# Fitting a helical minibinder to a phage tail protein

The site on this bacterial phage tail protein poses a mixed chemical problem. A strand offers backbone groups and charged side chains that water already solvates well, while an adjoining helix presents nonpolar surface. A binder must cover both and compensate for the water it displaces.

Target sequence: MKNITVKYGVDSLTKQVEADFTFGDLQDSDMFKAALGFGDRTKALVSGIEQSPDTVIPAGVTVVLETAANTKA

Starting binder, 77 residues: DSIIEELEESYRQIASNAKTIRRIFRRLLRRIRNHHHHHHHHHDDEIRRDAITLIDLIETLRQMIEDAAELIEELLQ

All structures and binding effects described here are computed, and experiments might show something different. Each variant is made from, and compared with, the best design so far, called the parent.

## Where the first helix meets the strand

The first edit, N17L, replaces binder Asn17, which lies against target Leu13 and Thr14 and hydrogen-bonds to the Thr14 backbone. Predicted affinity falls, and the variant has no reliable bound arrangement. Leucine is similar in size but lacks the amide, so it probably leaves a target backbone group without a partner.

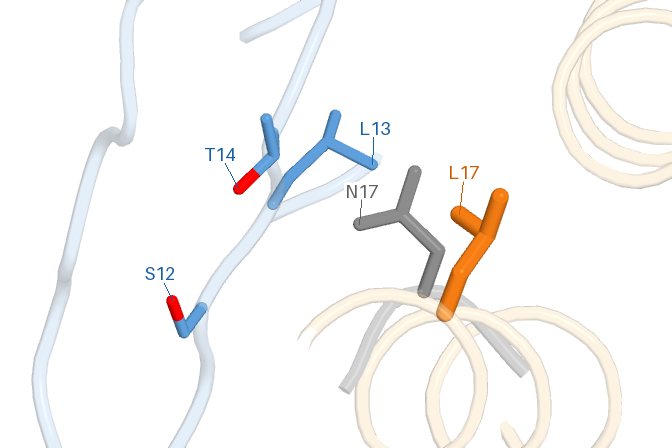
N17L overlaid on the parent's pose near target Ser12, Leu13 and Thr14, with the old side chain gray, the new one orange and target residues blue. Throughout, dashed lines are the polar contacts of just the one model drawn; only those that persist from model to model count as bonds in the text.

Binder Thr20 hydrogen-bonds to the backbone of target Ser12 and touches target Ala35. The edit T20I brings a large predicted gain and is carried forward. Isoleucine gives up the hydrogen bond but rests against target Asp11, Leu13 and Ala35. It keeps threonine's branched shape while adding nonpolar surface, which seems to suit the space between the target's strand and helix.

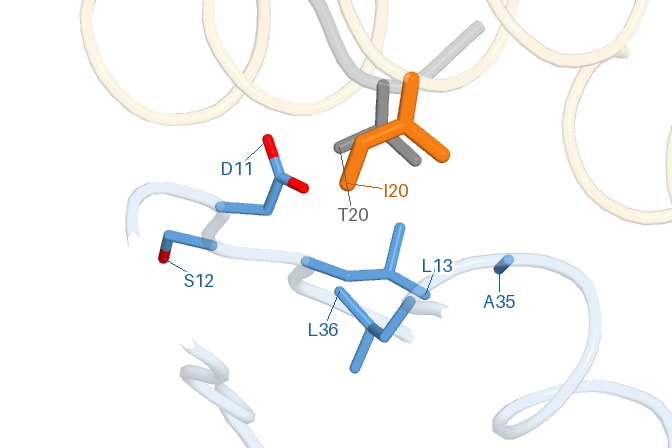
T20I with target Asp11, Ser12, Leu13, Ala35 and Leu36.

## The second helix over the strand

L57I rearranges binder Leu57, which contacts target Leu13 and Lys15. The edit is predicted to weaken binding greatly. Ile57 reaches only Leu13, and although binder Asn17 regains a contact with target Thr14, packing is lost at binder Ile20, Thr53 and Thr60. Moving the branch toward the backbone apparently disturbs the fit of the whole neighborhood.

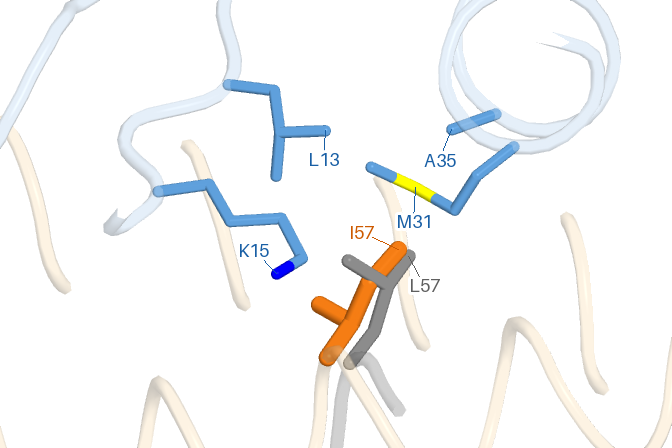
L57I with target Leu13, Lys15, Met31 and Ala35.

## The strand backbone

N17Q lengthens binder Asn17, which in the parent touches target Leu13 and bonds to the Thr14 backbone. The result is a predicted loss. Glutamine keeps the hydrogen bond but leaves Leu13. New salt bridges form elsewhere, while binder Gln13, Ile24 and Arg27 lose contacts, suggesting that the helix must adjust to accommodate the longer side chain.

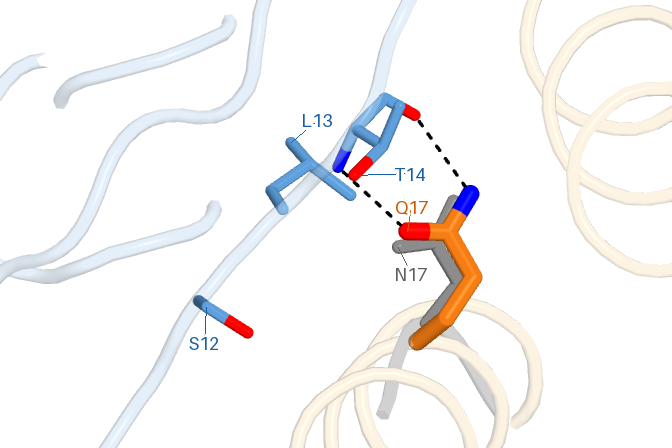
N17Q beside target Ser12, Leu13 and Thr14.

N17D turns the same backbone-bonding amide into a carboxylate. Predicted affinity falls sharply. The contacts explain little: Asp17 keeps the hydrogen bond and touches target Leu13 and Thr14, and only the contact between binder Thr53 and target Ala34 disappears. One plausible cost is stripping water from a charged group.

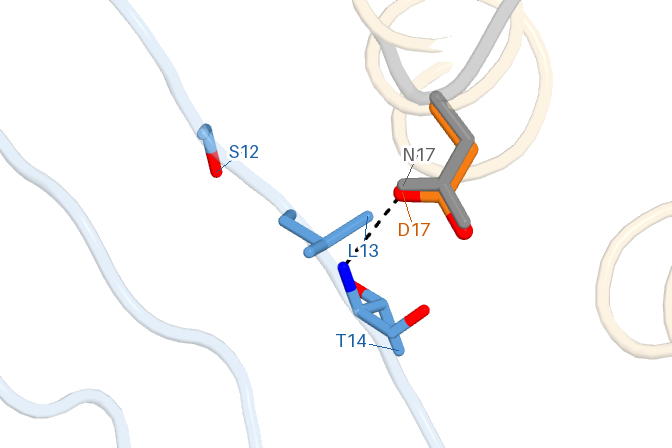
N17D beside target Ser12, Leu13 and Thr14.

## The flanks of the first helix's footprint

Binder Arg27 hydrogen-bonds to the backbone of Ala34 in the target's helix. With R27Y comes a large predicted loss. Tyrosine lies against target Asp30, Met31 and Ala34, but the binder shifts, and its Gln13, Ser16 and Asn17 lose packing along the strand. The ring's new contacts probably cannot repay the lost hydrogen bond and the displacement.

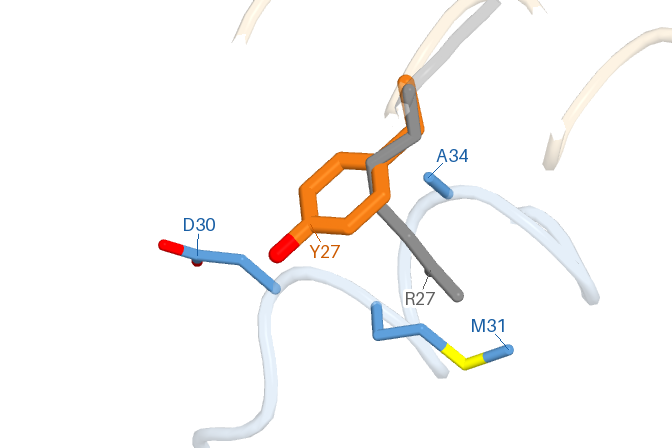
R27Y near target Asp30, Met31 and Ala34, with the parent overlaid on the new pose.

On the opposite flank, Q13Y replaces binder Gln13, which rests on target Thr14. This variant is predicted to bind more weakly. Tyrosine touches the same residue and nothing else changes, so the contacts leave the loss unexplained.

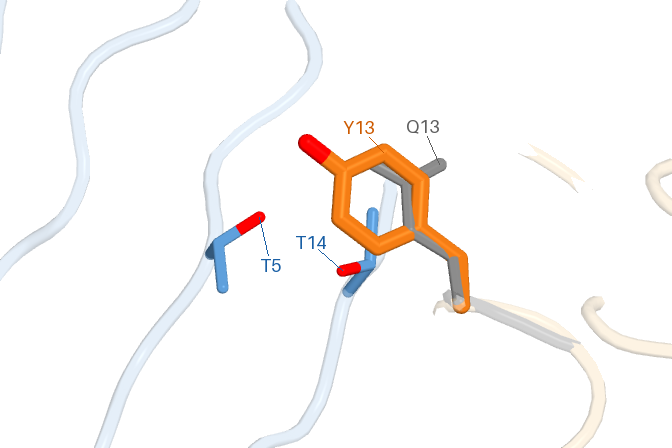
Q13Y with target Thr5 and Thr14.

## Between the target's strand and helix

I20K puts lysine in place of binder Ile20, which contacts target Asp11, Leu13 and Ala35. Predicted affinity drops steeply, and the binder's placement becomes uncertain. Although Asp11 is nearby, the likely problem is a charge confined among nonpolar side chains.

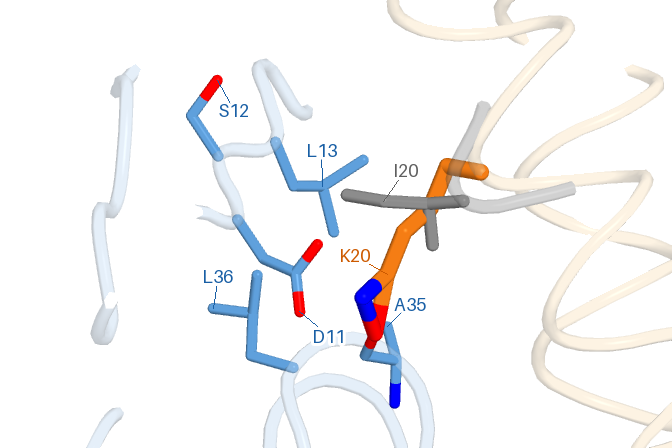
I20K among target Asp11, Ser12, Leu13, Ala35 and Leu36.

L57K introduces lysine where binder Leu57 meets target Leu13 and Lys15. It is predicted to weaken binding severely, and no dependable complex emerges. The edit presumably spoils the fit against Leu13 while bringing a positive charge close to that of Lys15.

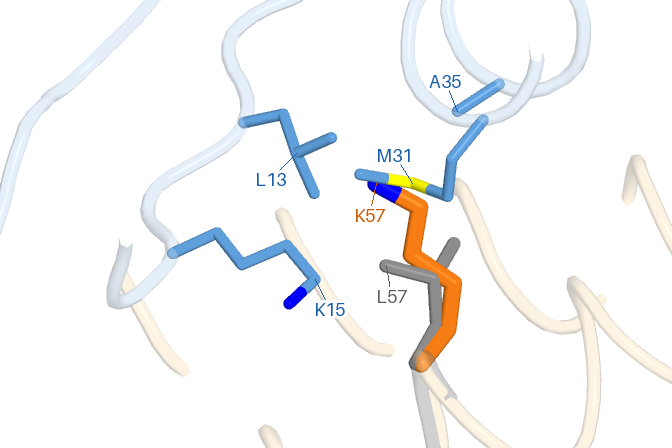
L57K overlaid on the parent's pose near target Leu13, Lys15, Met31 and Ala35.

## The target's helix

R27F exchanges binder Arg27, the partner of the target Ala34 backbone, for phenylalanine. Predicted affinity falls. Like tyrosine, the ring settles on target Asp30, Met31 and Ala34, while the binder shifts and loses the same strand packing. Since both rings behave this way, tyrosine's hydroxyl is unlikely to cause the shift, and arginine's backbone bond may help hold the binder in register.

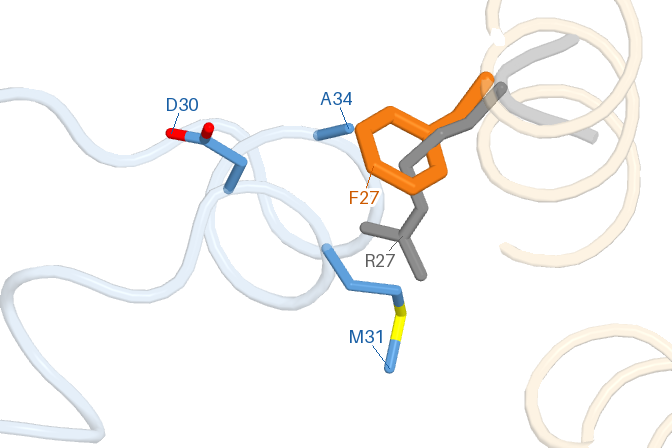
R27F near target Asp30, Met31 and Ala34, with the parent overlaid on the new pose.

## The second helix and the loop

T60N alters binder Thr60, which leans on target Lys15. The edit is predicted to strengthen binding, and this variant becomes the parent. Asparagine keeps the Lys15 contact and hydrogen-bonds to the backbones of target Thr14 and Gln16. Binder Met64 now reaches target Thr14, though binder Ser16 loses packing against target Ser12. An amide can both donate and accept hydrogen bonds, which probably makes it a good match for exposed strand backbone.

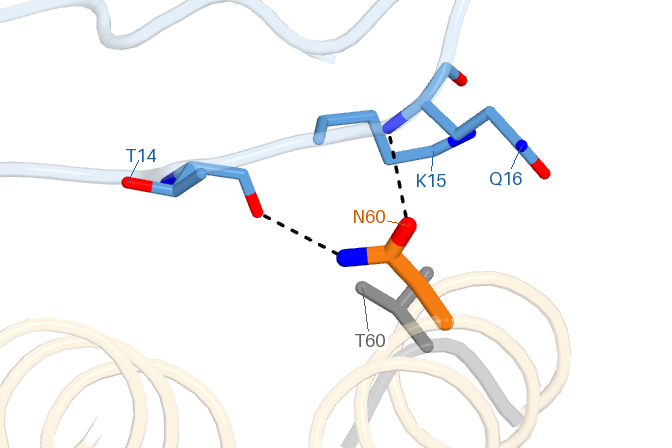
T60N with target Thr14, Lys15 and Gln16.

H43T changes His43, a binder loop residue with no persistent target contact. Predicted affinity is essentially unchanged, and the parent is retained. Threonine does not engage the target either.

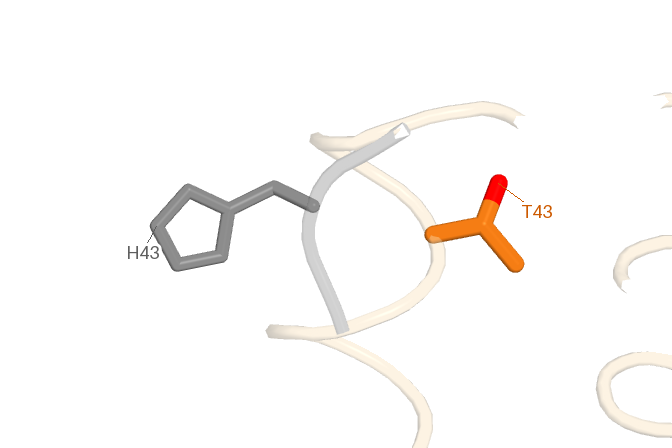
H43T with the parent overlaid on the new pose and no target residue close enough to draw.

E70D shortens binder Glu70, which sits on the second helix without a lasting partner on the target. The prediction is about level with the parent, so the edit is not kept. Aspartate likewise stays clear of the interface, where it presumably has little influence.

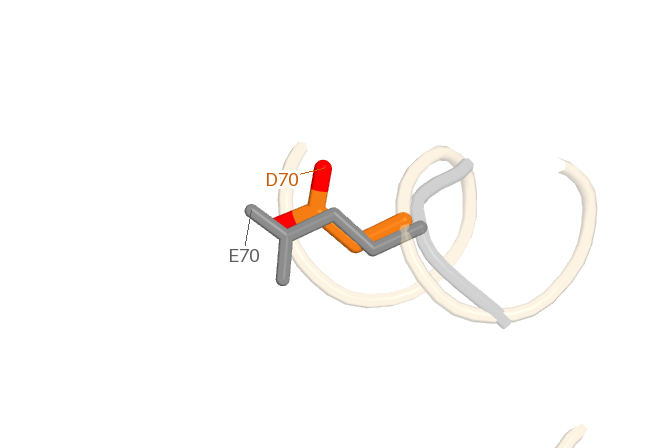
E70D, with no target residue near enough to show.

N60D places a charge at binder Asn60, which touches target Lys15 and bonds to the backbone on either side of it. The outcome is a predicted loss. Aspartate forms a salt bridge with Lys15 and keeps the bond to target Gln16, but target Thr14 loses both its bond to this residue and its contact with binder Met64. A carboxylate cannot donate a hydrogen bond, and the salt bridge apparently does not make up the difference.

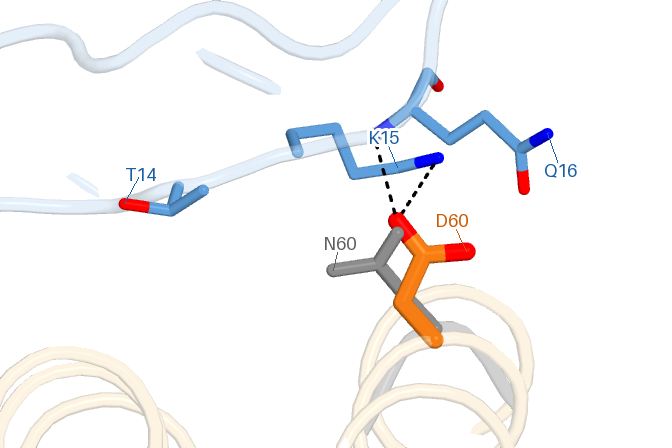
N60D with target Thr14, Lys15 and Gln16.

## The middle of the first helix

Binder Arg23 forms a salt bridge with target Asp11 and a hydrogen bond to the target Ala35 backbone. R23Q is predicted to weaken binding greatly, leaving no well-defined complex. Shorter and neutral, glutamine probably cannot link the target's strand and helix as arginine does.

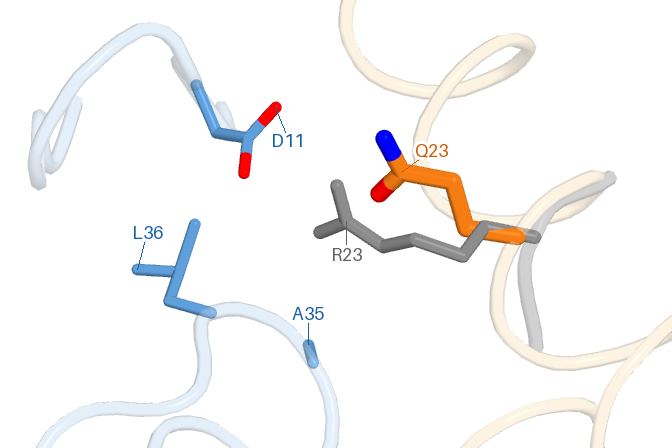
R23Q overlaid on the parent's pose near target Asp11, Ala35 and Leu36.

I20Y enlarges binder Ile20, now nestled against target Leu13 and Ala35. A large predicted loss follows, and the binder cannot be placed with confidence. The ring is probably too bulky. Together with threonine and lysine, it suggests that this space selects for both compactness and nonpolar character.

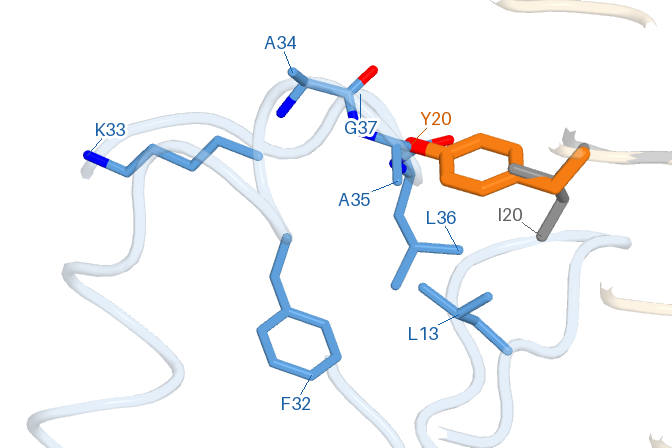
I20Y overlaid on the parent's pose near target Leu13 and Phe32 through Gly37.

## The interface as a whole

The best design carries T20I and N60. More exactly, it differs from the start only by T20I and T60N, and it shows a large predicted gain with a confidently modelled interface.

Final sequence: DSIIEELEESYRQIASNAKIIRRIFRRLLRRIRNHHHHHHHHHDDEIRRDAITLIDLIENLRQMIEDAAELIEELLQ

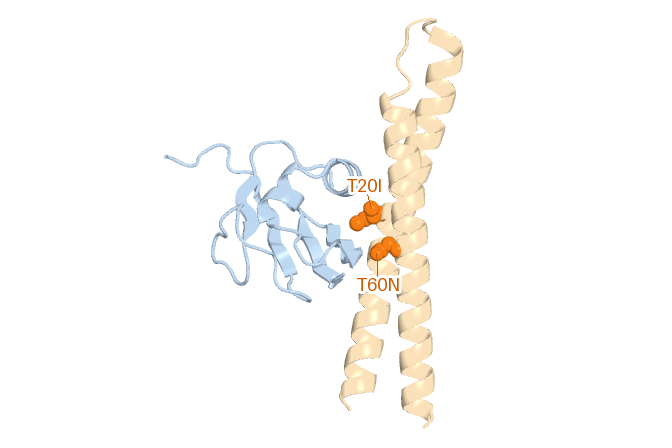
The final complex, with the target pale blue, the binder pale orange and the side chains from T20I and T60N as orange spheres.

The predictions favor a closely fitted nonpolar center, with binder Ile20 against target Leu13 and Ala35, and binder Leu57 against target Leu13, Lys15 and Met31. Along the strand they favor short, neutral amides, binder Asn17 and Asn60, bonded to the target backbone. They also favor arginine at binder position 23, reaching target Asp11 and the Ala35 backbone, and at position 27, reaching the target Ala34 backbone.

On the binder, they disfavor lysine at 20 or 57, isoleucine at 57, glutamine at 23, and the aromatic rings tried at 13, 20 and 27. Aspartate is a poorer choice than asparagine at both 17 and 60, as are leucine and glutamine at 17. In these models, an added contact or salt bridge is no assurance of a gain when it costs a backbone hydrogen bond or unsettles the surrounding fit.